# A nanobody against a GIY-YIG nuclease family protein

The target is a GIY-YIG nuclease family protein from Bacillaceae. The site comprises its N-terminal strand, a largely hydrophobic patch across neighbouring strands, and an adjoining loop and helix.

Target sequence: MYVEIDGLHCSVIDIDTIDTKKHFGFIYVTINKLNGKLYLGKKAFRLKNGKVNAWRSYLGSGKEIKRQIQQYGKENFTRYILALGRTSDELTQLEIEYIRKFGAHESGKWLNVRVGSALIRGKP

Starting nanobody: EVQLVESGGGQVETGGSLRLSCQASGSPYSGLARAWFRQRPGKEREFVATIFNSDSVKTYGSSVKGRFTISRDNAKSTVYLQMNSLKPEDTAVYYCYAFQLRGGSWGQGTQVTVSS

Modelled complex:
Amino acid sequence: MYVEIDGLHCSVIDIDTIDTKKHFGFIYVTINKLNGKLYLGKKAFRLKNGKVNAWRSYLGSGKEIKRQIQQYGKENFTRYILALGRTSDELTQLEIEYIRKFGAHESGKWLNVRVGSALIRGKP
Amino acid sequence: EVQLVESGGGQVETGGSLRLSCQASGSPYSGLARAWFRQRPGKEREFVATIFNSDSVKTYGSSVKGRFTISRDNAKSTVYLQMNSLKPEDTAVYYCYAFQLRGGSWGQGTQVTVSS
Repeated sequence: MYVEIDGLHCSVIDIDTIDTKKHFGFIYVTINKLNGKLYLGKKAFRLKNGKVNAWRSYLGSGKEIKRQIQQYGKENFTRYILALGRTSDELTQLEIEYIRKFGAHESGKWLNVRVGSALIRGKP
Repeated sequence: EVQLVESGGGQVETGGSLRLSCQASGSPYSGLARAWFRQRPGKEREFVATIFNSDSVKTYGSSVKGRFTISRDNAKSTVYLQMNSLKPEDTAVYYCYAFQLRGGSWGQGTQVTVSS
């Protein structure tokens, strides 16, 4: 499966091929299927206590994506995993690269408030 | 309720091209996401491509890699599937689908037959 955003092609990682023991986390895009709004984010596979979190169903935790999930229902969203990071620092750098690549804070089609969760300091 | 009418199917030789159209009517949902699915003989319905509410976001199944292009014309409430480099394996009924809040709507389908 491939995702194209503004003419840029990304392969989608098959969720069933992911080894959560070898990777720290992932970069994803969540799409509202009803209005086309986009959200780019990152997610670690593990909680601070070392247990695996609910990453398979995770759609994002920014204020605006949460509002849209509440308004439209989670069944109207789809998420695509675009990249894996081996460390927290690598994942943060990947998020910045993908946000820059897509212009994920540009215009009203993106629900991101600022550049990446590591760079988001303000409110939605 | 959204009504979807597919057109542009037919018979074509291997290596040929077809363009499918999916026109929506009966709703203000002209900007809704739409997808193409297909059902090959003896197979379950499979995903082909999705276009979201603009031309800027699209997804494609692996089987149509680099051969199919989905596009839209919102003024005409129409989504297109340009199918190039067609193969016998692409022989199927192609269905348009429109995403809606309480479940989507299917078209009746259009037959595509690719001869060797």

Residues are numbered sequentially along each chain, without an antibody scheme. At the start, binder Ser56, Lys58 and Tyr60 pair backbone to backbone with target Asp6, Glu4 and Tyr2, while CDR3 lies against the loop and helix. All structures here are models, and the effects on binding are estimates that no experiment has tested.

## CDR2 against the strands and loop

The first edit is F52N, at a CDR2 phenylalanine that rests on target Ile31 and Lys33. The variant is predicted to lose a great deal of affinity. It has no reliable pose from which to read contacts, but a small polar amide is probably a poor substitute for a ring on this nonpolar surface.

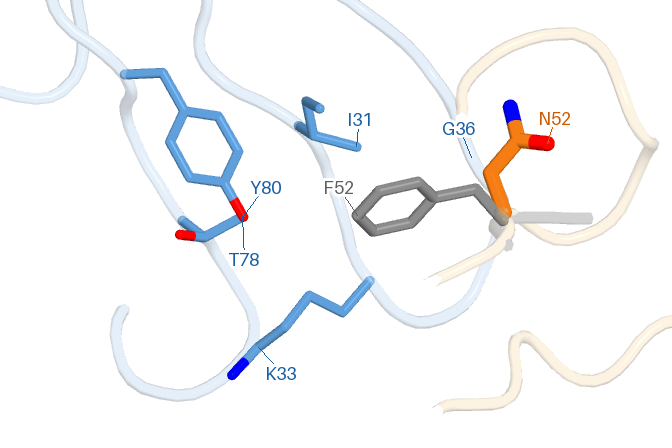
F52N laid onto the earlier design's pose, with the old side chain gray, the new one orange, and target Ile31, Lys33, Thr78 and Tyr80 blue. In every panel, a dashed line is a polar contact in that particular model; a bond that most other predictions lack is treated as absent in the text.

S56L replaces a serine whose backbone hydrogen-bonds to that of target Asp6. For this variant, the modelled affinity declines. Leucine keeps the bond and touches target Asp6 and Lys109, but the salt bridge from binder Lys58 to target Glu4 goes. A greasy group beside charged residues may cost more than the added contacts return.

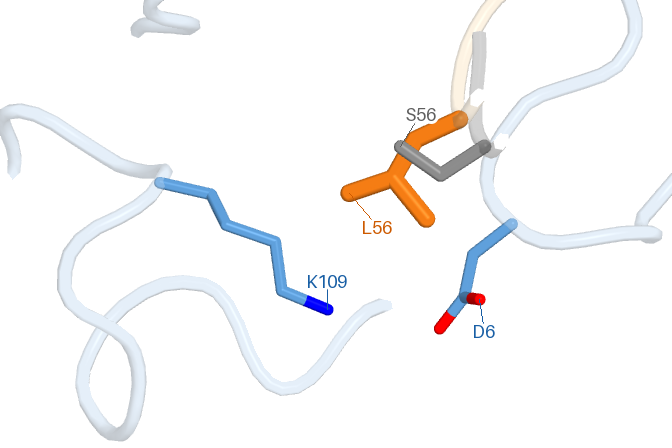
S56L beside target Asp6 and Lys109.

N53I changes an asparagine that lies against target Asn35 and hydrogen-bonds to its backbone. The variant is expected to bind the target worse. Isoleucine contacts target Leu34 and Asn35 without that bond, and the Lys58 salt bridge again disappears. A rigid, β-branched side chain may sit awkwardly against this loop.

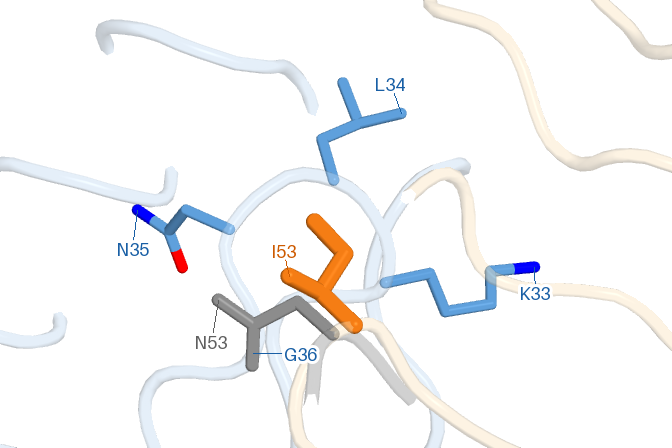
N53I with the target loop from Lys33 to Gly36.

F52I puts an aliphatic group in place of the ring on target Ile31 and Lys33. In the models, it makes for a worse binder. Isoleucine still reaches both partners, though several surrounding contacts shift, which suggests that size and shape matter as well as hydrophobicity.

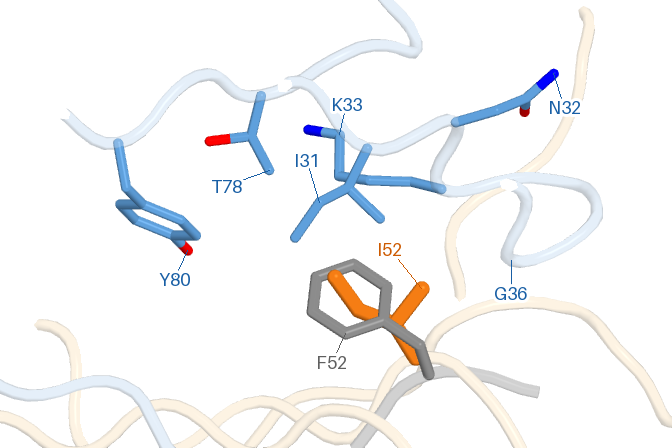
F52I among target Ile31, Lys33, Thr78 and Tyr80.

## CDR3 and the helix

The starting design is still the running best. L101V shortens a CDR3 leucine that touches target Leu34 in the loop and Tyr72 in the helix. The edit is predicted to weaken binding. Valine retains only Leu34, so it probably lacks the reach to span both.

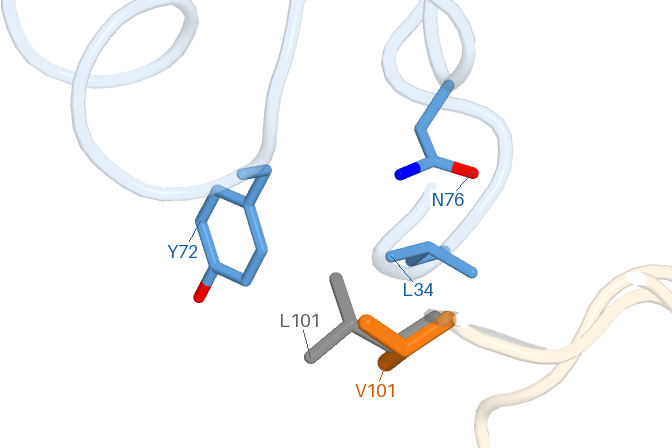
L101V near target Leu34, Tyr72 and Asn76.

L101R exchanges the same leucine, between target Leu34 and Tyr72, for a long, charged residue. This variant gains predicted affinity and becomes the running best. Arginine keeps both contacts and hydrogen-bonds to the backbone of target Gln71, while binder Asn53 adds bonds to the backbone of target Leu34 and Gly36. Arginine's aliphatic stem likely does leucine's job, leaving its polar tip to engage the helix.

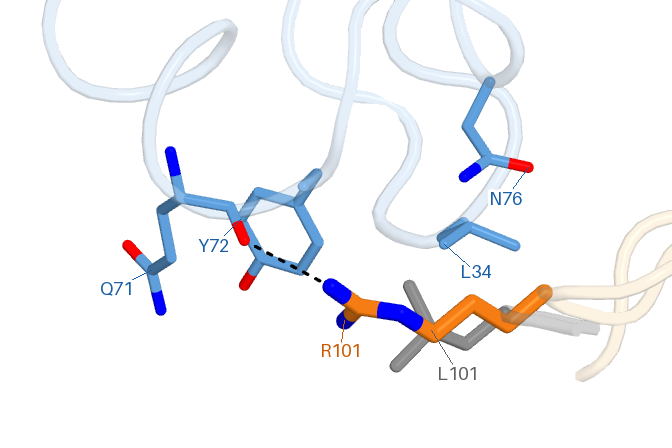
L101R with target Leu34, Gln71, Tyr72 and Asn76.

## CDR1 along the loop

With L101R in place, L32G removes a CDR1 side chain that has no consistent contact with the target. The computed affinity improves, and L32G+L101R becomes the running best. Binder Gly32 and Ala33 now form backbone hydrogen bonds with target Leu34 and Lys33 respectively, and binder Tyr29 meets Leu34, although Asn53 gives up its recently acquired bonds. Glycine's small size or flexibility probably lets the two main chains approach.

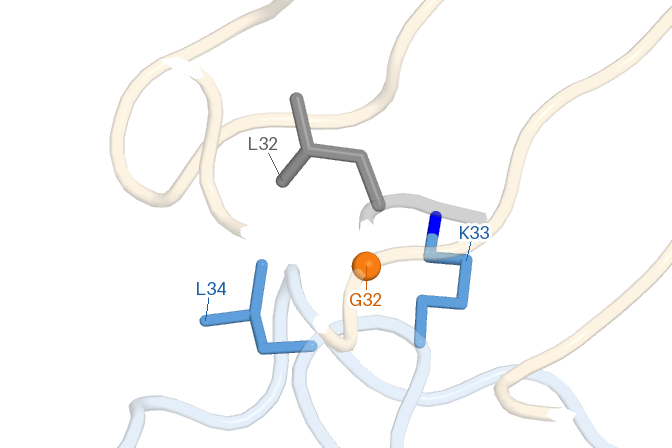
L32G next to target Lys33 and Leu34.

## The face of the strands

T59F enlarges a CDR2 threonine that sits on target Val3 and Tyr80. The variant is predicted to bind far worse than the running best. The ring keeps those partners and adds target Met1, Tyr2 and Val12, but binder Ser62 loses its bond to the Met1 backbone. Despite the extra contacts, bulk here may strain the neighbouring strand pairing.

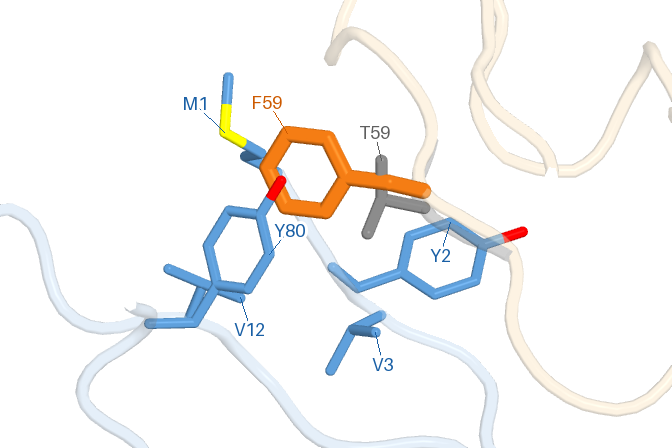
T59F with target Met1, Tyr2, Val3, Val12 and Tyr80.

F52V trims the phenylalanine, which in the running best covers target Thr78 and Tyr80 as well as Ile31 and Lys33. By prediction, this makes for a much worse binder. Valine touches only target Ile31 and Gly36. New hydrogen bonds from binder Gly31 and Asn53 to Gly36 apparently cannot make up for the uncovered patch.

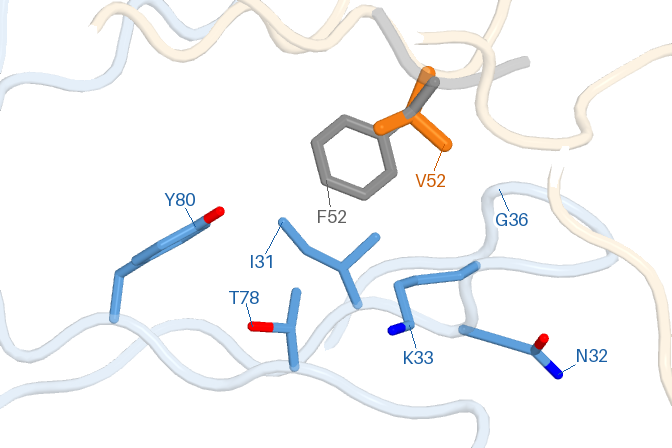
F52V among target Ile31, Lys33, Gly36, Thr78 and Tyr80.

T59M puts a longer, flexible chain where threonine meets target Val3 and Tyr80. It is predicted to weaken binding greatly. Methionine also reaches target Met1 and Tyr2, while binder Asn53 and Ser56 lose packing against target Asn35 and Asp6. Since both larger residues fare badly, space at this position is probably limited.

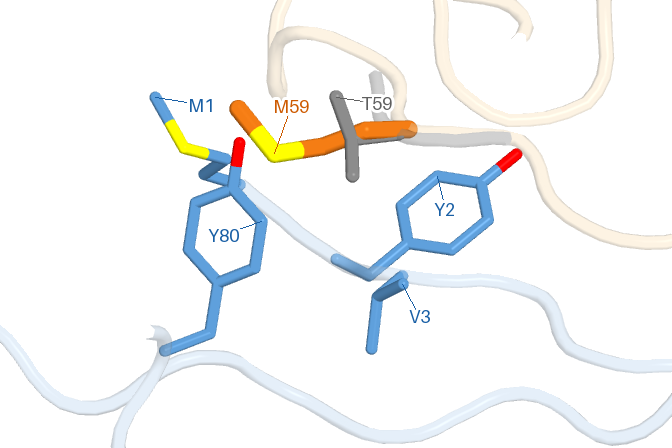
T59M beside target Met1, Tyr2, Val3 and Tyr80.

## Around the target loop

Y29F takes the hydroxyl off a CDR1 tyrosine that leans on target Leu34. The variant roughly keeps its predicted affinity and is not carried forward. Phenylalanine makes no persistent target contact, suggesting that the tyrosine's touch on Leu34 contributes little.

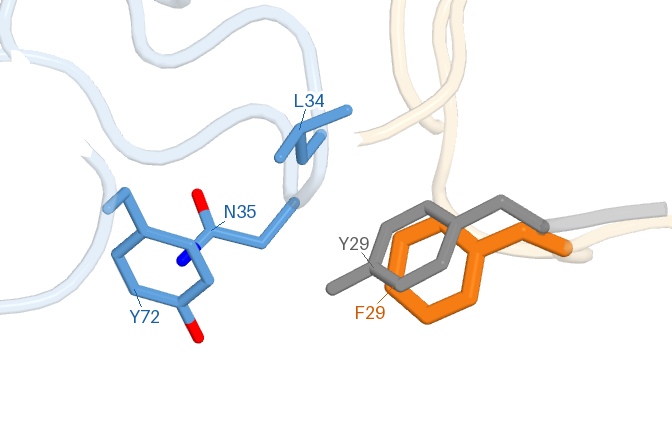
Y29F near target Leu34, Asn35 and Tyr72.

N53Y puts a ring in place of the asparagine bonded to the backbone of target Asn35. The modelled affinity holds about steady, and the running best keeps asparagine. Tyrosine only grazes target Asn35 and Gly36. The hydrogen bond thus looks dispensable in this background, and the contacts do not settle why isoleucine fared worse earlier.

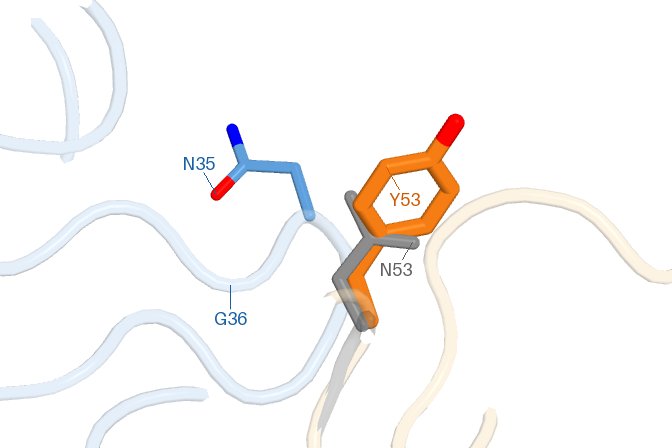
N53Y with target Asn35 and Gly36.

F52Q substitutes a flexible amide for the ring over target Ile31, Lys33, Thr78 and Tyr80. The variant is expected to bind much worse. Glutamine holds on to Ile31 alone. Taken together, the edits here suggest that the patch needs a broad nonpolar face, which isoleucine comes closest to replacing.

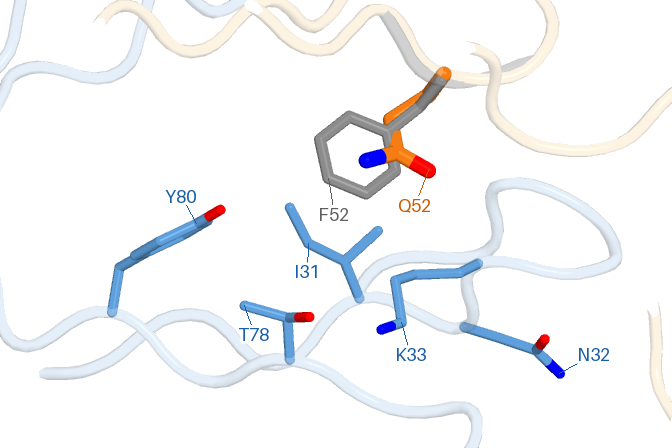
F52Q among target Ile31, Lys33, Thr78 and Tyr80.

## The N-terminal strand and nearby side chains

K58H changes a lysine that pairs with the backbone of target Glu4 and lies against that residue. In the models, it makes for a worse binder. Histidine preserves the pairing and adds a hydrogen bond to Glu4, while binder Tyr29 leaves target Leu34. The contacts give no clear explanation, though losing positive charge beside an acidic residue may matter.

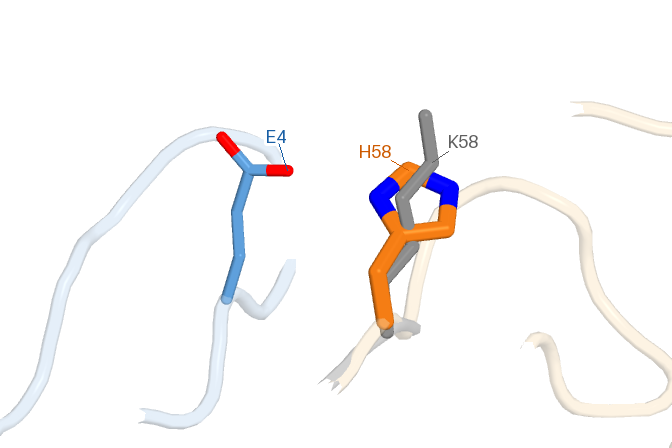
K58H opposite target Glu4.

F99Y adds a hydroxyl to the CDR3 ring resting on target Lys33. Binding is predicted to be essentially unchanged, and the edit is not kept. Tyrosine makes the same contact, so its hydroxyl seems to be accommodated without finding a useful partner.

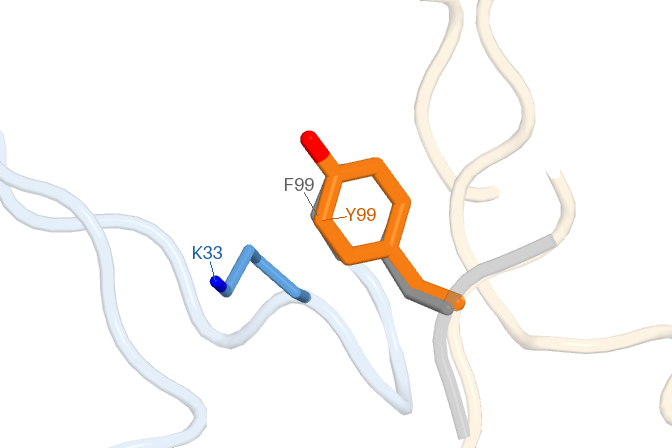
F99Y alongside target Lys33.

V57N replaces a CDR2 valine nestled against target Ile5 and Leu38. This variant loses much of its predicted affinity. Asparagine finds no lasting contact, and the nanobody adopts a different pose. Burying an amide against two aliphatic residues is probably costly, and valine may help fix the binder's orientation.

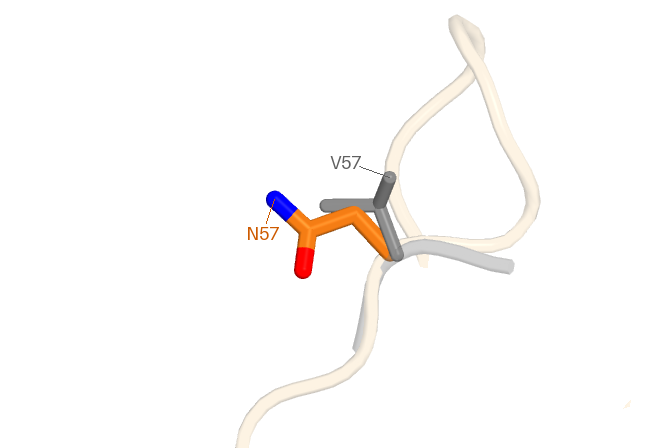
V57N with the earlier binder laid onto the variant's pose and no target residue near enough to draw.

## What this target wants from a binder

The best design overall is L32G+L101R, predicted to bind far better than the starting nanobody, with a confidently modelled interface.

Final sequence: EVQLVESGGGQVETGGSLRLSCQASGSPYSGGARAWFRQRPGKEREFVATIFNSDSVKTYGSSVKGRFTISRDNAKSTVYLQMNSLKPEDTAVYYCYAFQRRGGSWGQGTQVTVSS

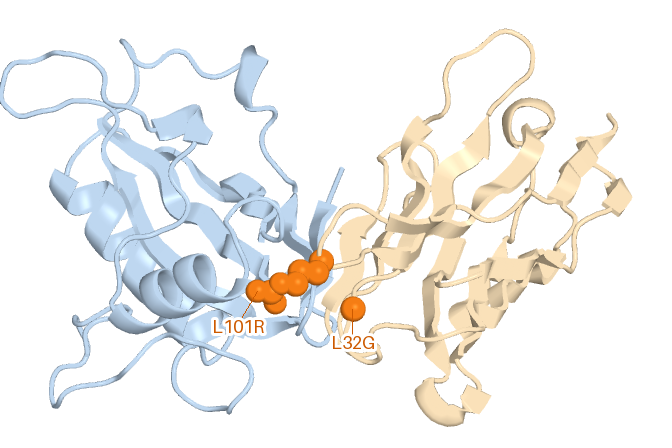
The final complex, with the target pale blue, the binder pale orange, and the L32G and L101R positions as orange spheres.

The predictions favor backbone pairing in two places: binder Ser56, Lys58 and Tyr60 along the target's N-terminal strand, and binder Gly32 and Ala33 along its loop. For the hydrophobic patch, they favor a broad aromatic ring at binder position 52, a compact nonpolar residue at 57 and a small one such as threonine at 59. Lysine is preferred to histidine at 58, and position 101 does best with a long side chain that spans target Leu34 and Tyr72 and donates a hydrogen bond to the helix backbone.

Binder positions 29, 53 and 99 tolerate the aromatic replacements tried, without predicted gain. The models disfavor smaller or polar residues at 52, an amide at 57, bulk at 59, leucine at 56, isoleucine at 53 and a shorter chain at 101, even where such edits add contacts.